# A nanobody against the Obg domain

The target is the Obg domain of the GTPase Obg from Gloeobacter violaceus.

Target sequence: MQFIDRSEIEVEGGRGGDGMVAYRREKYVPAGGPAGGDGGHGGAVVLEATANLQTLLDFKYRHRFEADDGTKGGPKNLTGAKGKDLVIAVPCGTVVQDAVTGETIGDLTEPGQRLVVAVGGRGGHGNTHFASNQNRAPDYATEGRLGQQRKLLLELKLL

Starting nanobody: DVQLVESGGGLVHPGGSLRLSCAASGRTFSIYYMGWFRQAPGKDREFVAAIRSRDGKTYYADSVQGRFTISRDNDKNSVYLQMNSLKPEDTAVYYCAAAERRGVVDYADDYDYWGRGTQVTVSS

The site spans strands and loops, centering on target R64, F65 and E66. Target Y61, R62 and H63 precede this stretch, and the acidic E12, D68 and D69 lie nearby. The nanobody's CDR3 pairs with the strand backbone, while CDR1 and CDR2 add tyrosines and basic side chains. Numbering is sequential along each chain, not by an antibody scheme.

Nothing here is measured in a laboratory: the structures are computed, and each outcome is a prediction drawn from them.

## V104I

Binder V104, in CDR3, rests against target R62 and F65. With isoleucine, the candidate is predicted to bind about as well as the start. The larger side chain keeps both partners, and binder R102 gains a salt bridge to target E12. The extra carbon appears to add little, and valine stays.

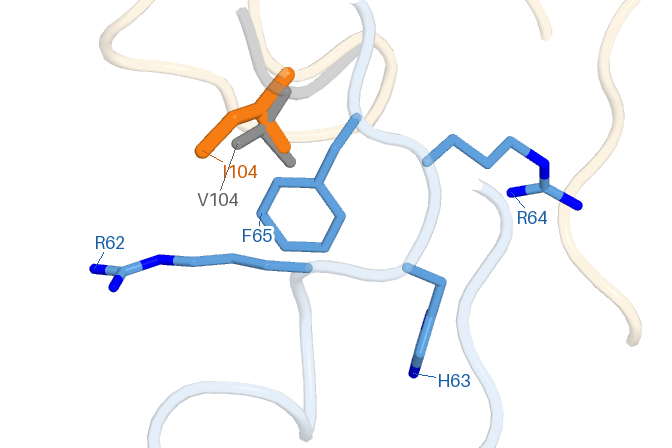
V104I beside target R62 and F65, with the old side chain gray, the new one orange and target residues blue. Each close-up shows one of several predicted models, with close polar atoms joined by dashes; the text counts only contacts that most of the models share.

## R102N, G103R, V104A and D106S

These CDR3 substitutions replace R102, which salt-bridges target E66 and D69; G103, backbone-paired with target E66; V104, against target R62 and F65; and D106, bonded to target H63 and R64. Predicted binding is far worse, and the start is kept. No reliable pose emerges. Lost charge pairing, reduced packing or crowding could each contribute.

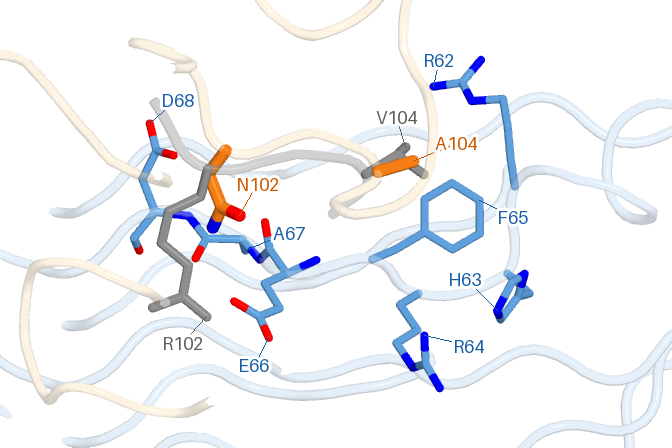
R102N and V104A along target R62 through D68.

## R52P, R102K, D106L and Y107D

Binder R52, in CDR2, salt-bridges target E12 and E66. In CDR3, R102 engages target E66 through D69, D106 holds target H63 and R64, and Y107 meets target R62. This candidate is predicted to bind far worse and is dropped. Its placement is uncertain. Removing complementary charges is a plausible cause, but no substitution can be singled out.

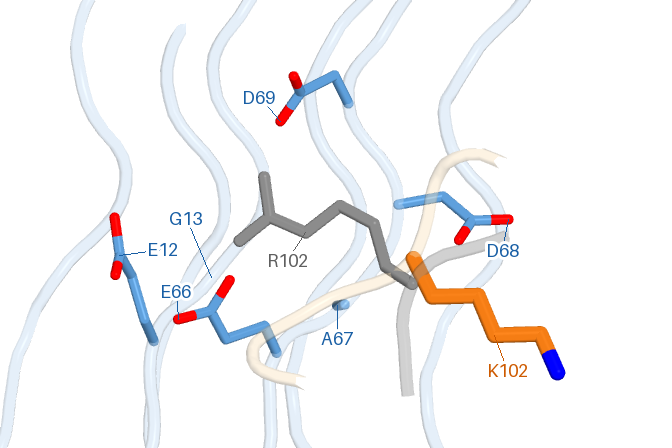
R102K laid onto the earlier design's pose, near target E12, E66 and D69.

## R102K

Here lysine alone replaces binder R102, which bridges target E66 and D69 and bonds to the A67 backbone. Predicted binding is essentially unchanged, so arginine remains. Lysine preserves those bonds, suggesting that it can fill the same role. Elsewhere, binder D44 gains contact with target Y61, and binder Y107 loses its hydrogen bond to target R62.

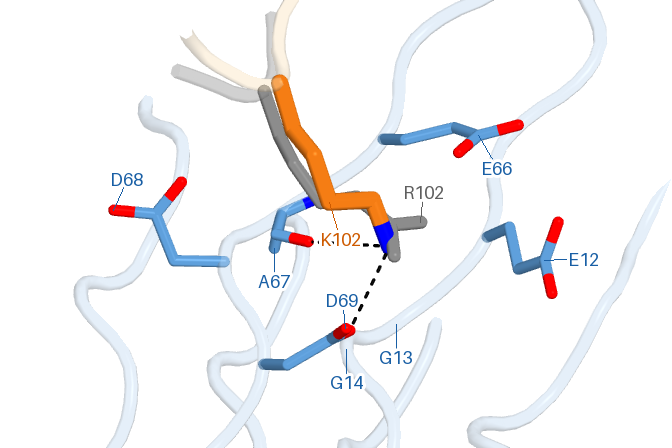
R102K near target E66, A67 and D69.

## R102G

Glycine removes the binder side chain that lies along target E66 through D69. The candidate is predicted to bind much like the start, which is retained. The salt bridges disappear, but the G102 backbone bonds to target D68, and binder Y32 to the target D69 backbone. Charge at 102 therefore seems dispensable here.

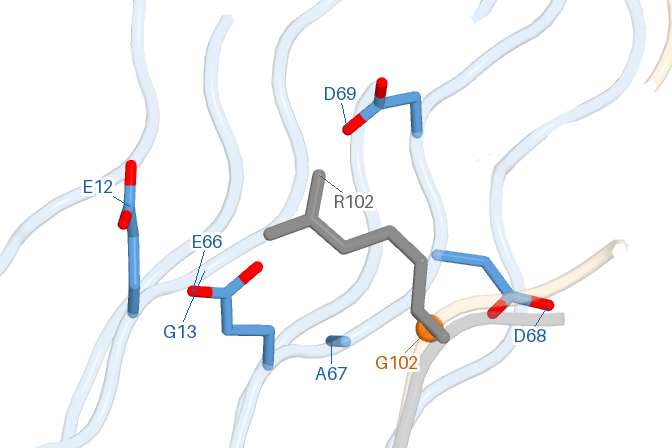
R102G near target E66 through D69.

## Y59Q

Binder Y59, in CDR2, lies against target R64 and hydrogen-bonds to E66. Glutamine makes predicted binding far worse and is not kept. The complex has no dependable arrangement. Glutamine can form hydrogen bonds too, so the ring's packing and reach are probably what is missed.

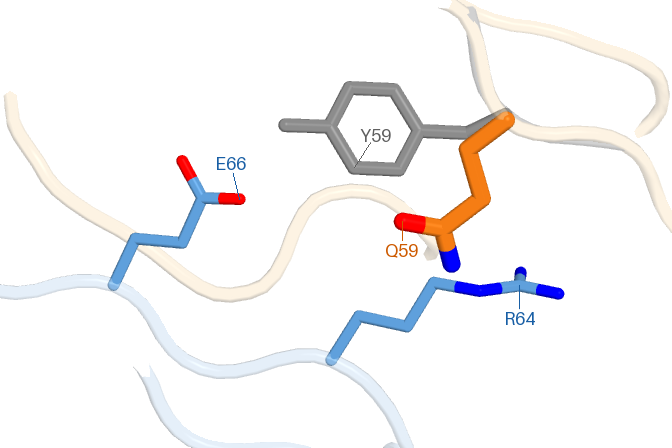
Y59Q overlaid on the earlier design's pose, with target R64 and E66.

## V104D

Aspartate replaces the binder valine touching target R62 and F65. The candidate is predicted to bind far worse, and the start stands. No trustworthy contacts can be read. Burying a carboxylate beside phenylalanine probably costs more than the nearby arginine can repay.

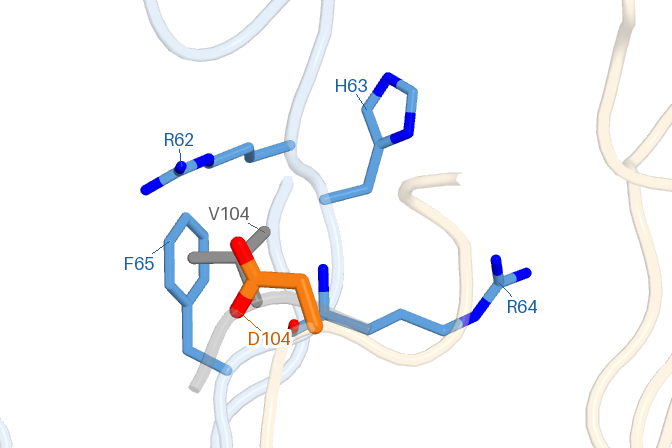
V104D beside target R62 and F65.

## I31T

Binder I31, in CDR1, has no persistent target contact. With the smaller, polar threonine, the candidate is predicted to bind better and becomes the best design so far. T31 also lacks a steady partner, while binder Y107 gains packing against target Y61 and loses its hydrogen bond to R62. These contacts do not clearly explain the gain.

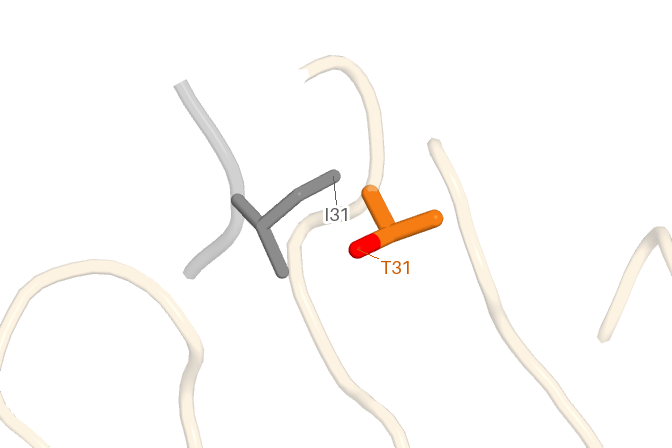
I31T, with no target residue close enough to draw.

## V104I with T31 in place

Isoleucine again replaces binder V104 against target R62 and F65, now in the I31T design. This time predicted binding is worse, and valine stays. I104 touches the same residues, but binder Y107 trades its target Y61 contact for the R62 hydrogen bond. The effect of isoleucine seems to depend on the surrounding sequence.

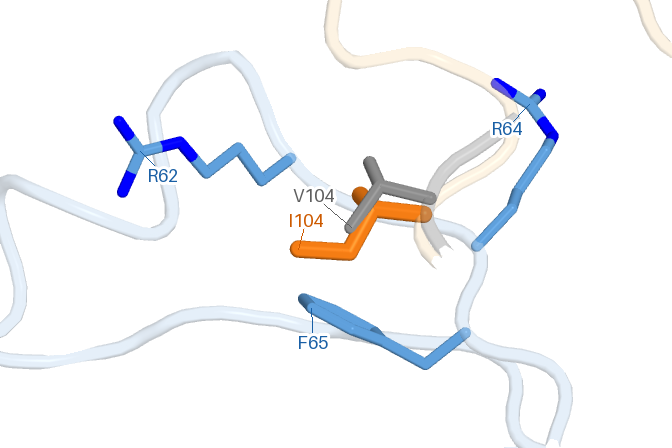
V104I near target R62, R64 and F65.

## V105A

Binder V105, in CDR3, pairs its backbone with target R64 and nestles against R64 and E66. Trimmed to alanine, the candidate is predicted to bind far worse and is discarded. It cannot be placed with confidence. Alanine offers the same backbone groups, so valine's packing or strand preference likely matters.

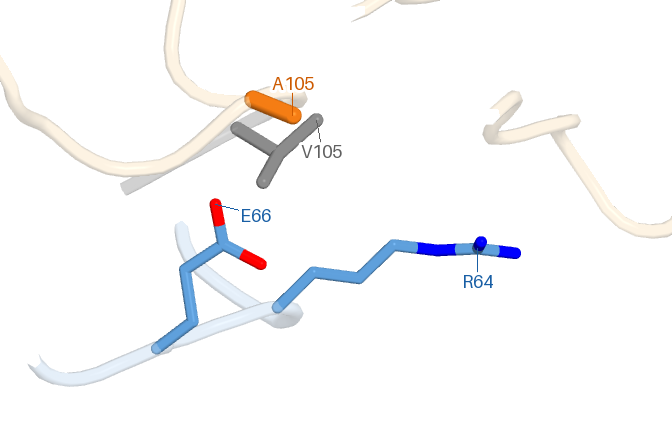
V105A laid onto the earlier design's pose, beside target R64 and E66.

## G103S

Serine adds a side chain to binder G103, whose backbone pairs with target E66. Predicted binding worsens, so glycine is retained. The backbone bond survives, leaving the loss unexplained by contacts. The loop may favor a conformation that glycine adopts more easily.

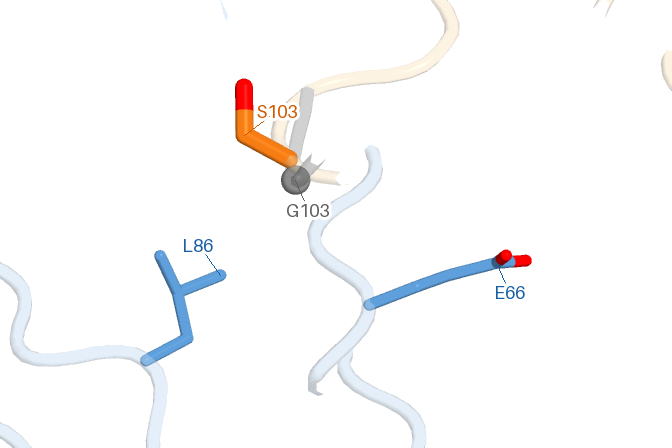
G103S near target E66 and L86.

## Y33F, R102K, G103E and D106E

In the best design so far, binder Y33 in CDR1 and G103 both hydrogen-bond to target E66. Binder R102 pairs with target D68, and D106 with target H63 and R64. With all four replaced, predicted binding is far worse, and none is adopted. No reliable pose remains. Losing a hydroxyl and adding an acid near target E66 may both hurt, though the effects cannot be separated.

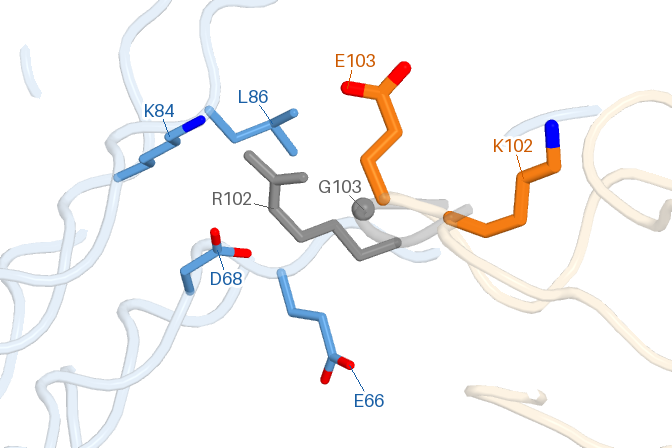
R102K and G103E overlaid on the earlier design's pose, with target E66, D68, K84 and L86.

## Y32A

Binder Y32, in CDR1, bonds to target D69 in the starting design but has no steady partner after I31T. The alanine candidate is predicted to bind far better and is carried forward. A32 makes no lasting contact itself, but binder R101 gains a salt bridge to target D68, while binder Y107 leaves target Y61. Removing the ring may give CDR3 room to settle against the acidic loop.

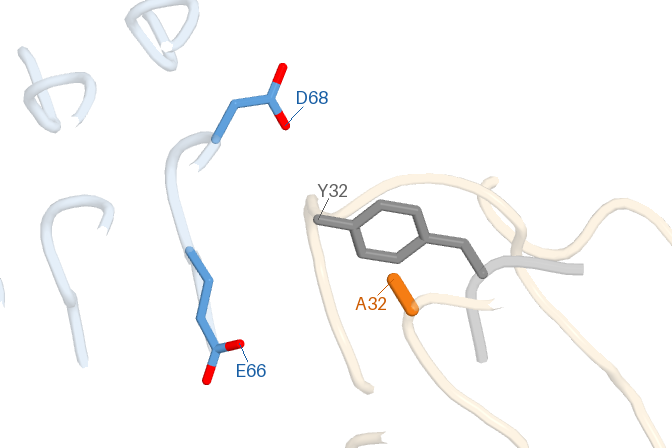
Y32A near target E66 and D68.

## Y107F

Binder Y107 now simply leans on target R62, and phenylalanine removes its hydroxyl. Predicted binding holds level, so the best design so far is unchanged. The ring still meets R62, and binder R102 gains contact with target A67. The hydroxyl appears unnecessary.

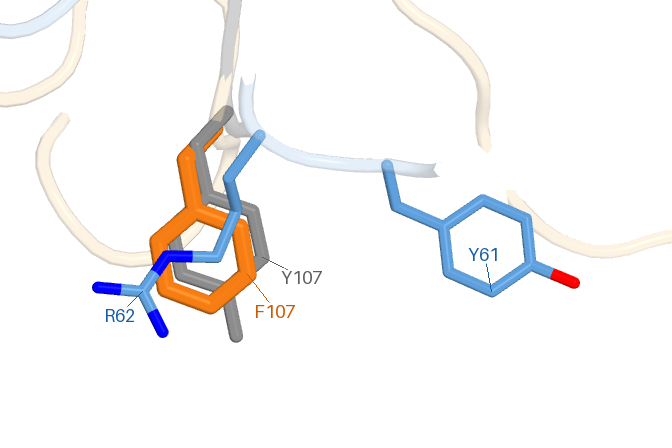
Y107F beside target Y61 and R62.

## A99K, R102K, V104I and Y107F

Within CDR3, A99 has no steady partner, R102 salt-bridges target E66 and D69, V104 touches target R62 and F65, and Y107 touches target R62. Together the substitutions are predicted to bind better, giving a new best design so far.

Binder K99 finds no steady partner either, and I104 and F107 preserve the packing. K102 keeps the salt bridge to target D69 but not to E66. Binder R54 loses its bridge to target E12, and D106 its contact with target R62. The contacts offer no clear reason for the gain, which belongs to the set as a whole.

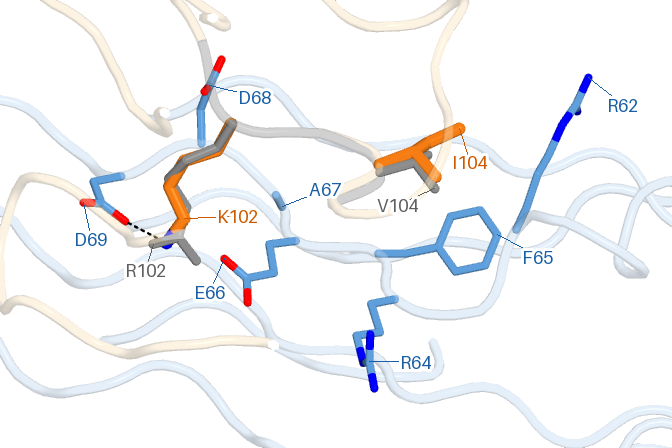
R102K and V104I with target R62, F65, E66, D68 and D69.

## F107L

Leucine replaces the binder ring resting on target R62. The candidate is predicted to bind about equally well, and phenylalanine stays. L107 still touches R62, suggesting that aromaticity is optional. Other contacts shift both ways: binder K102 gains a bridge to target E66, for example, while framework Y60 loses its backbone bond to target R64.

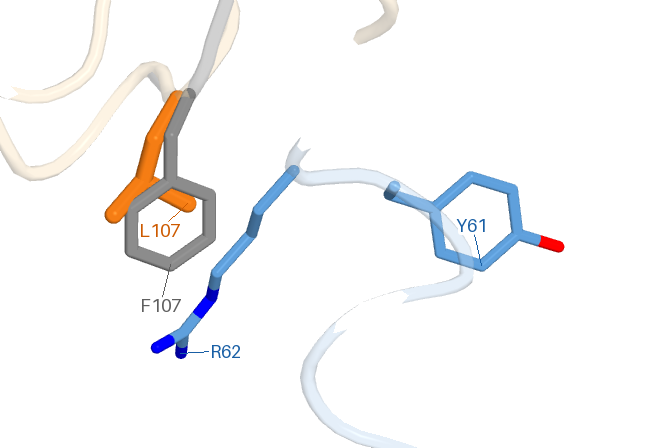
F107L beside target Y61 and R62.

## The resulting design

The best design overall carries I31T, Y32A, A99K, R102K, V104I and Y107F. It is predicted to bind far better than the start, with a confidently modelled interface.

Final sequence: DVQLVESGGGLVHPGGSLRLSCAASGRTFSTAYMGWFRQAPGKDREFVAAIRSRDGKTYYADSVQGRFTISRDNDKNSVYLQMNSLKPEDTAVYYCAAKERKGIVDFADDYDYWGRGTQVTVSS

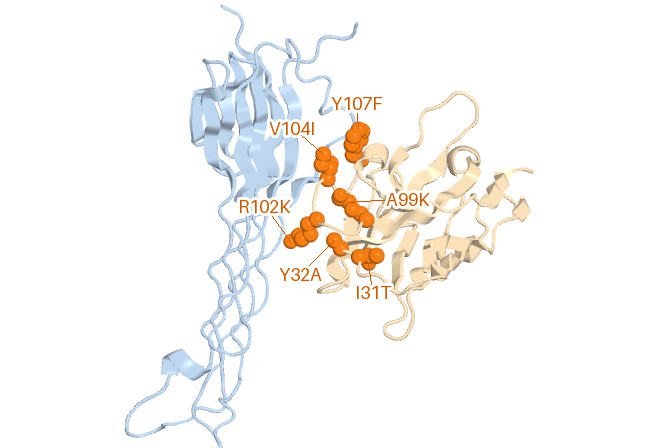
The whole final complex, with the target pale blue, the binder pale orange and side chains that differ from the start as orange spheres.

## What this target wants

The predictions favor a CDR3 that pairs with the backbone of target R64 and E66, using glycine at binder position 103 and valine at 105, supported by tyrosine at 59. Position 104 suits a branched hydrophobic side chain against target R62 and F65, although isoleucine alone brings no gain.

Around this core, binder Y33 bonds to target E66, R52, R54, K57 and R101 meet target acids, and D106 holds target H63 and R64. None is changed alone, so their individual importance is inferred.

Binder position 102 tolerates arginine, lysine or glycine, and 107 tyrosine, phenylalanine or leucine. The predictions also favor the smaller threonine at 31 and alanine at 32, although neither steadily touches the target. They disfavor serine at 103 and, more strongly, glutamine at 59, aspartate at 104 and alanine at 105.